The starting design is a 68-residue helical minibinder set against the ribosomal protein S18 acetylase RimI of Pseudomonas asturiensis. All the binding outcomes here are predictions drawn from modeled complexes, and neither structures nor affinities are measured.

Target: MLLQSASGMSFDTVVPRERYPLTRSAITSTRAVRNPTPPMNRQRHPHVLALAHSIEGCPMNAVIHYSDQHHRSAVVALWKTVFNDSAPHNRPDLSIDMKLAVADQLFFVAIADGHVAGTVLAGYDGHRGWLYSVAVDPQYRGQGLGTLLVLHAEQALVDRGCIKINLQIRTSNEGVQAFYESLGYFQEPLISMGKRIAFMSTPNT

Starting design: SAAEDERIRQKFARMFRRILRLLAREYRRAKRAGGANAEKQRSLRKMYRYHLALYREVLAGNAKALLE

Predicted complex (target, then binder):
């Protein structure tokens, strides 16, 4: 049993960003995004073969709400890849269940080429917004998906009246820090304190 | 100080220009892909307008408020 009913807290955000999974993607995607080559109106580029292969419906990046019927297996696989079984993503099904139980609809996925290529979860406690479980599939880096995920979550929080968003980053994740700094986040002169008040159930031995 | 204020303004201005360029590109791609995704177009337009308003505040000299 996963106890992370406080999934709106930033615990997950710190863990999911280990090993710079988003930093290189965000930096590369920014470059790719600024590349004037991806002209929807210029279909004769070398990568036009991929566009023609996808028949005009792709390669369209989309950030949409998580659908438990359609996205669960892909999100579980993505989190195992990106987070290397770090808690709480060593129990991804429980983490998803706890987020869905909050029922705030602040759970988004990025779709690229018909596949779930990324996630962002957000929370709003009436005082601050929170981002966590931000992940981008390494195979889809270089396309701006991390930035799009964050921007969509930010807009959803703005729509709820949020004016400031917090997140946590492990101190060893310098590349993840640079990614968020490129989006206007900054380190605040605060001490971060946390307390575990319950344990996640281990399914078994 | 005026020099520090100008550095802050330039930092945010560069960030917003990058964000606005990304959103504009994604919007144009969504429109060219066909009109089946009106929700995506509406969402991208909304984000663009929001960031454009913040960008205008930065250019008007209000960037420091974004650090608080």
């Amino acid at each position: 049993m996963l106890l992370q009913s406080a999934s709106g807290m930033s615990f997950d955000t710190v863990v999911p960003r280990e090993r710079y999974p988003l930093t290189r993607s965000a930096i590369t995607s920014t470059r790719a995004v600024r590349n004037p080559t991806p002209p929807m109106n210029r279909q004769r580029h070398p990568h036009v073969l991929a566009l023609a292969h996808s028949i005009e419906g792709c390669p369209m990046n989309a950030v949409i709400h998580y659908s438990d019927q359609h996205h669960r297996s892909a999100v579980v696989a993505l989190w195992k890849t990106v987070f290397n079984d770090s808690a709480p993503h060593n129990r991804p099904d429980l983490s998803i269940d706890m987020k869905l139980a909050v029922a705030d609809q602040l759970f988004f996925v990025a779709i690229a080429d018909g596949h779930v290529a990324g996630t962002v979860l957000a929370g709003y406690d009436g005082h601050r917004g929170w981002l966590y479980s931000v992940a981008v599939d390494p195979q889809y880096r270089g396309q701006g998906l991390g930035t799009l995920l964050v921007l969509h979550a930010e807009q959803a929080l703005v729509d709820r009246g949020c004016i400031k968003i917090n997140l946590q980053i492990r101190t060893s994740n310098e590349g993840v820090q640079a990614f968020y700094e490129s989006l206007g986040y900054f380190q605040e002169p605060l001490i971060s304190m946390g307390k575990r008040i319950a344990f996640m159930s281990t399914p078994n031995t | 100080s005026a020099a520090e204020d100008e550095r802050i303004r330039q930092k945010f201005a560069r960030m917003f220009r990058r964000i606005l360029r990304l959103l504009a590109r994604e919007y144009r791609r969504a429109k060219r892909a066909g009109g089946a995704n009106a929700e995506k177009q509406r969402s991208l337009r909304k984000m663009y307008r929001y960031h454009l308003a913040l960008y205008r505040e930065v250019l008007a000299g209000n960037a420091k408020a974004l650090l608080e």

The binder's first helix lays M15 on target S182, L183 and G184, and I19, L22, L23 and E26 along target T147, L148 and L151. From the second helix, M47 rests on target L151, H152 and Q155, and K46 forms a salt bridge with target D159. Binder L67, in the third helix, covers target F186. This design is the current lead, and each mutant is made from, and compared with, the lead of the moment.

Take H51R, in the second helix, where the histidine only grazes target L151 and E154. Should this change be made, predicted recognition of the target improves greatly. The arginine packs on target L151, hydrogen-bonds to its backbone and to Q155, and forms a salt bridge with E154. Its length and positive tip probably suit this mix of greasy and acidic surface. H51R is carried forward in the current lead.

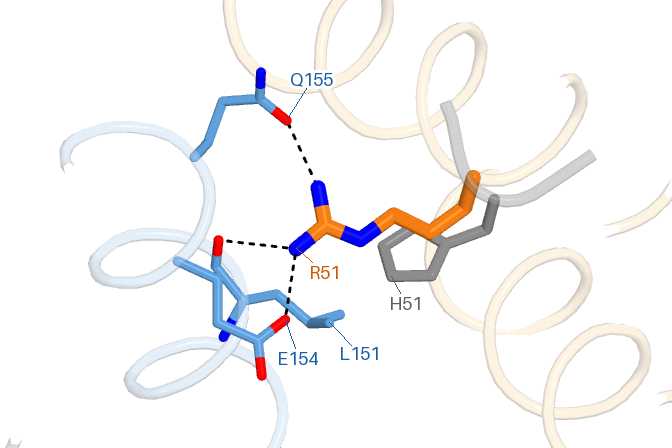
H51R beside target L151, E154 and Q155, with the old side chain gray, the new one orange and target residues blue. In every panel, a dashed line is a polar contact in that particular model; a bond that most other predictions lack is treated as absent in the text.

L66E replaces a third-helix leucine that brushes target F186. The change seems to hurt predicted binding. The glutamate finds no lasting partner, and binder L67 comes off target F186. The leucine may help hold this hydrophobic corner in place, so it stays.

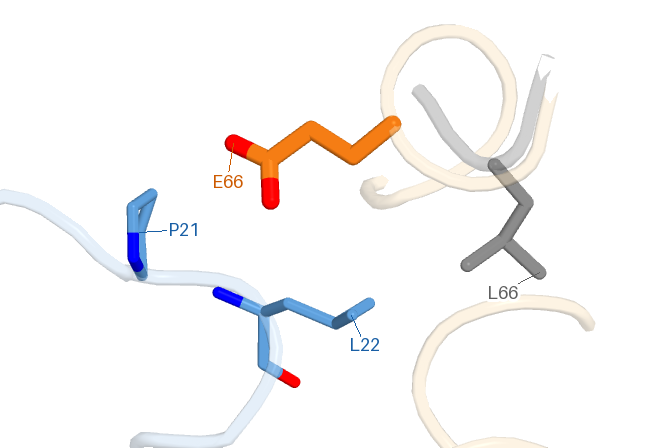
L66E with target P21 and L22.

S43I alters a second-helix serine at the edge of target H152. Here modeled binding is essentially unaffected. The isoleucine packs on that histidine, but the binder shifts and its M15 leaves target S182, perhaps offsetting the gain. The change is not kept.

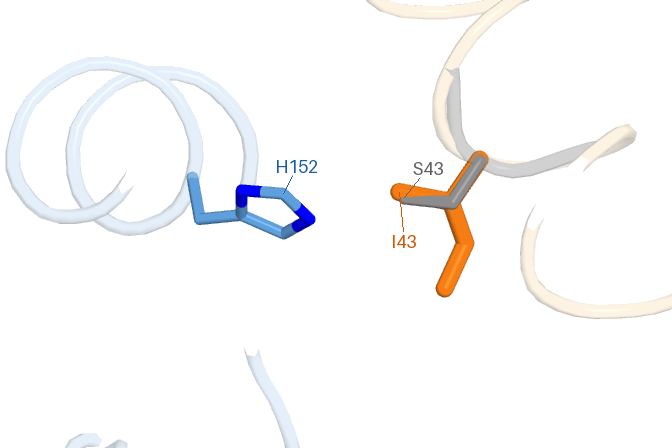
S43I with target H152.

In R18H+E68G, the first-helix arginine hydrogen-bonds to the backbone of target S182, and the terminal glutamate's backbone bonds to target K164. This mutant's predicted affinity probably sinks below the current lead's. The histidine rests on target Y20 instead, and the glycine hardly reaches K164. Either lost bond could be responsible, and neither change is kept.

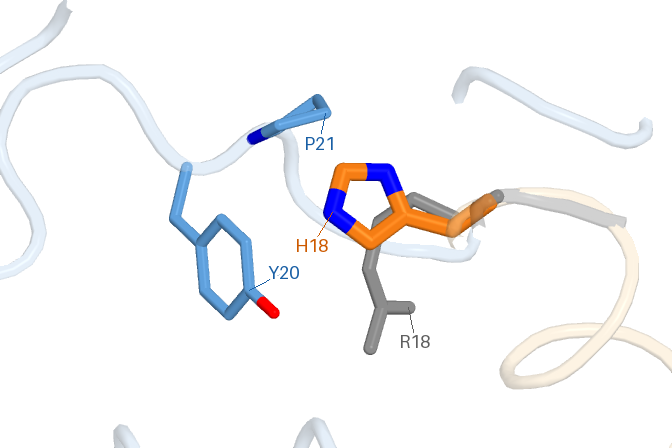
R18H with target Y20 and P21.

E26Y+M47T alters a first-helix glutamate lying on target L148 and the methionine spanning target L151, H152 and Q155. Computed binding is far worse than the current lead's. The tyrosine packs on target N61, L145 and L148 and hydrogen-bonds to N61 and the Q143 backbone. Yet the threonine only skims target L151 and Q155, and binder L22 and R51 lose packing on target L148 and L151, respectively. A hollow left by the methionine is plausible, though the tyrosine may also displace the helix. Both are dropped.

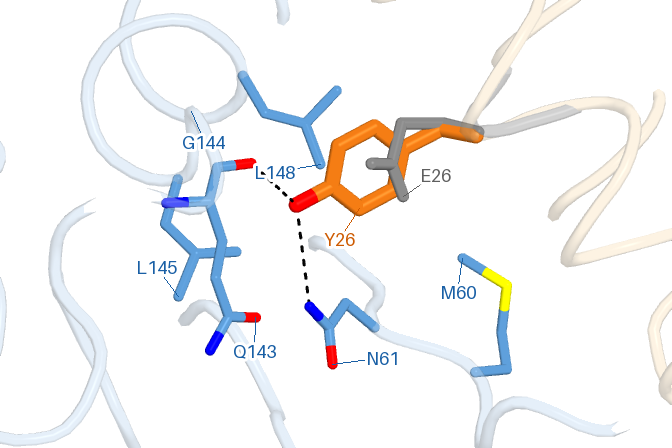
E26Y with target N61, Q143, L145 and L148.

A30I+L66Q changes two light contacts, the first-helix alanine's with target M60 and the leucine's with target F186. When the pair is introduced, predicted binding is weakened. The isoleucine holds no stable contact, and although the glutamine still grazes target F186, binder L67 lets go of it. This echoes L66E and suggests a dislike of polar side chains at 66, though A30I may contribute. The lead stands.

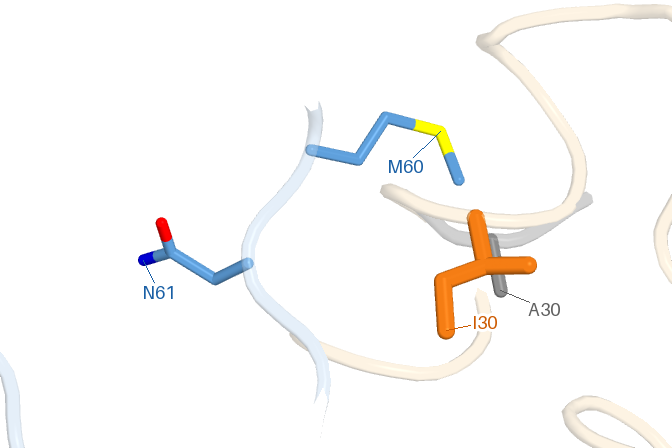
A30I with target M60 and N61.

M15S shortens the methionine that covers target S182 and L183. Should it be made, predicted recognition deteriorates. The serine retains only target L183, and the binder adopts a different pose. A long nonpolar side chain probably helps seat the first helix, and the methionine stays.

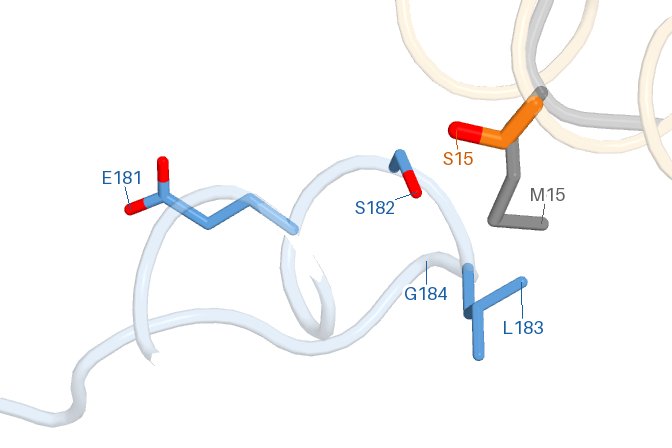
M15S with target E181, S182, L183 and G184.

E26R+R29K replaces the glutamate on target L148 and a first-helix arginine bonded to the backbone of target P59. The pair seems to hurt modeled binding. The new arginine trades packing on target L148 for a hydrogen bond to the Q143 backbone, while the lysine has no regular partner. Either loss might matter, and neither change is kept.

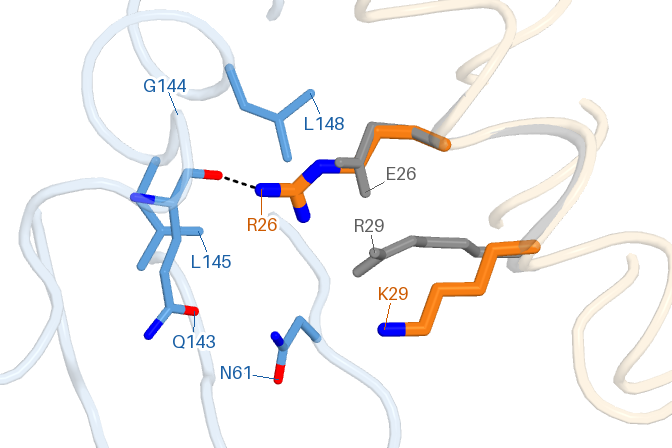
E26R+R29K with target N61, Q143 and L148.

R29Y+R51L changes that same arginine at target P59 and the one engaging target L151, E154 and Q155. Here predicted binding is sharply diminished. No reliable pose emerges, so new contacts cannot be read. Leucine can supply neither the salt bridge nor the side-chain hydrogen bonds of binder R51, making it the likelier cause, but R29Y is not cleared. Both arginines stay.

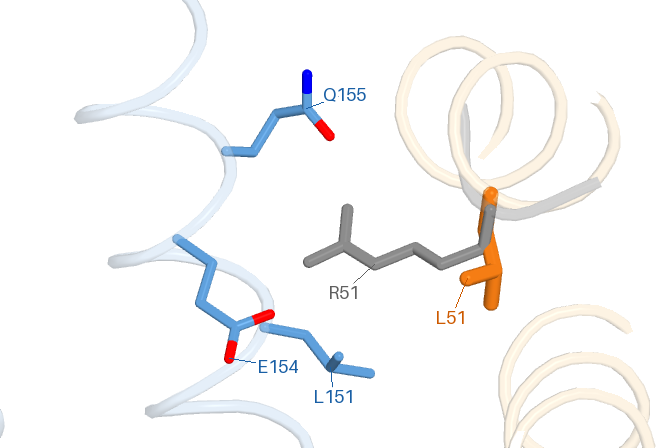
R51L, laid onto the lead's pose, with target L151, E154 and Q155.

R25Y swaps a first-helix arginine that just reaches target Q143. The mutant's computed affinity probably stays level with the current lead's. The tyrosine makes no persistent contact, and binder R18 takes over from M15 in packing on target S182. Position 25 apparently contributes little, and the lead is unchanged.

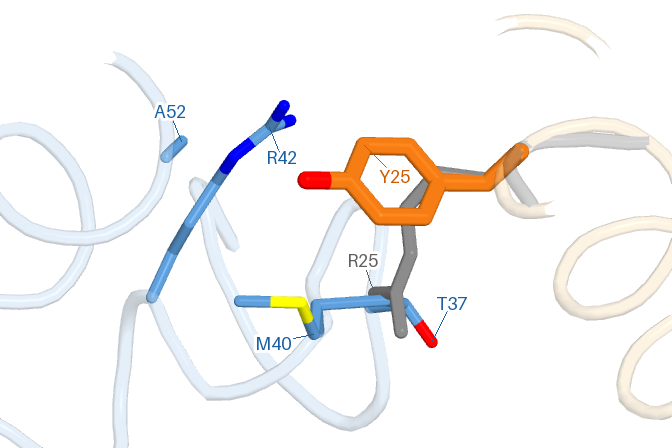
R25Y with target T37, M40, R42 and A52.

R25Y+R29K again replaces the arginine near target Q143, along with the one bonded to target P59. Predicted binding is on par with the current lead's. The tyrosine remains unpartnered, and the lysine settles on target M60. Since R29K costs nothing evident here, E26R becomes the stronger suspect in E26R+R29K. Neither change is adopted.

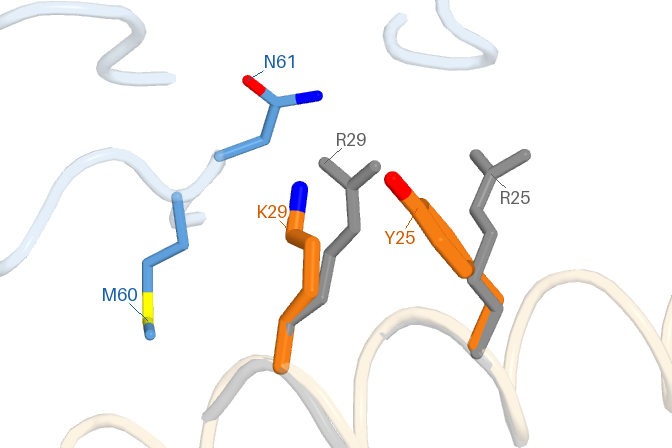
R25Y+R29K with target M60 and N61.

Y50R replaces a second-helix tyrosine packed on target Q155 and V158. When it is introduced, modeled binding is weakened. The arginine still touches target V158, forms a salt bridge with E154 and hydrogen-bonds to Q155, so the contacts do not explain the decline. Perhaps the ring covers this surface better, or a second arginine competes with binder R51. The tyrosine stays.

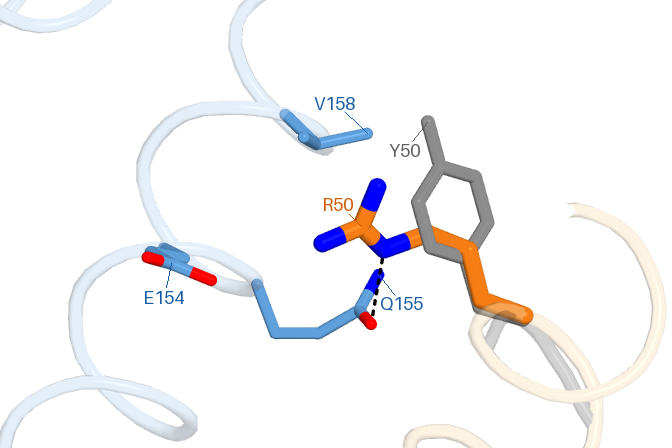
Y50R with target E154, Q155 and V158.

In K40W+A63F, the second-helix lysine lies on target M60 and A62 and hydrogen-bonds to the N61 backbone, while the third-helix alanine has no stable target contact. Should both changes be made, predicted recognition improves. In a different pose, the tryptophan preserves the backbone bond and packs on target A62, V63 and H152. The phenylalanine remains off the interface. The broad indole bridging strand and helix probably explains the gain, though an indirect role for A63F cannot be excluded. Both are carried forward in the current lead.

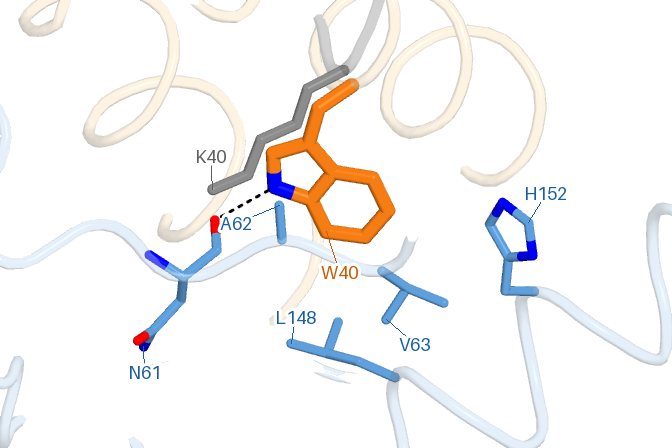
K40W with target N61, A62, V63, L148 and H152.

I19L+L23W alters two first-helix residues on target L151, of which the isoleucine also reaches target L183. The pair seems to hurt predicted binding severely. Both new side chains touch target L151, but the leucine misses L183, and binder R51 loses its packing on L151. The tryptophan may crowd a snug site, or the isoleucine's branched shape may be needed. Both changes are dropped.

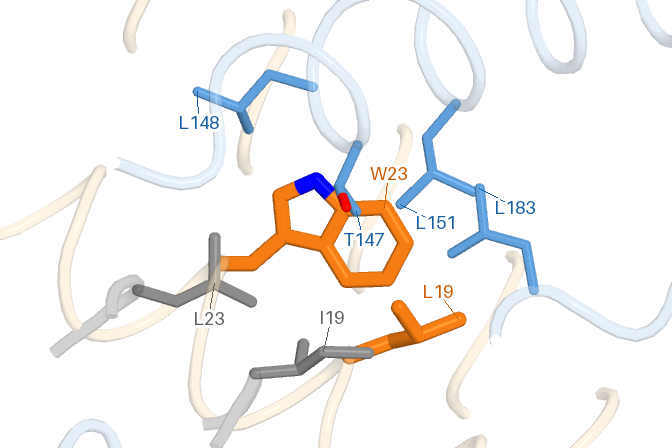
I19L+L23W with target T147, L148, L151 and L183.

E26N+Y48F changes the glutamate on target L148 and a second-helix tyrosine with no lasting target contact. Here computed binding is essentially unaffected. The asparagine still lies on target L148, suggesting that this contact needs no charge. The phenylalanine picks up target F11, while binder R25 loses a backbone bond to target Q143, possibly an even trade. The lead stands.

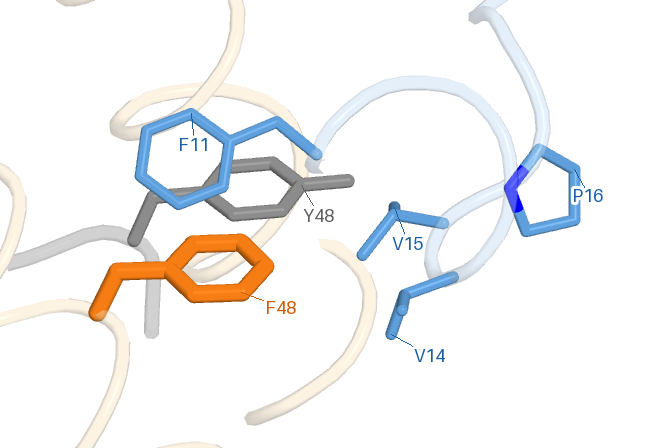
Y48F with target F11, V14, V15 and P16.

The best design overall is H51R+K40W+A63F, with a confidently modeled interface and far better predicted binding than the start.

Final design: SAAEDERIRQKFARMFRRILRLLAREYRRAKRAGGANAEWQRSLRKMYRYRLALYREVLAGNFKALLE

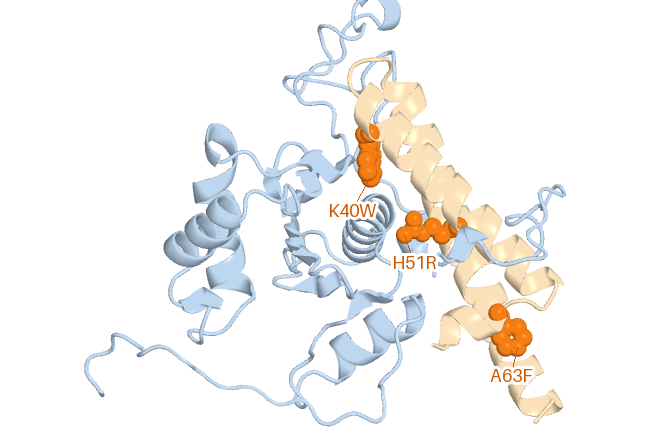
The final complex, with the target pale blue, the binder pale orange and the changed side chains as orange spheres.

The predictions favor a close nonpolar fit around target L148, L151 and L183, supplied by binder M15, I19, L22, L23 and M47. Beside it, they favor arginine at binder 51 for target E154 and Q155, tyrosine over arginine at 50 for target V158, and probably a large aromatic at 40 for target A62, V63 and H152. The final design also retains the bond from binder R18 to target S182 and the salt bridge from K46 to target D159. Binder positions 25, 43 and 48 tolerate the changes tried.

The predictions disfavor serine at binder 15 and glutamate at 66. Less certainly, since the evidence comes from paired changes, they argue against shortening M47, enlarging L23, removing the charge at 51, or placing arginine or tyrosine at 26. On this target, added contacts alone do not ensure better predicted binding, and preserving the packing around target L151 appears to matter more.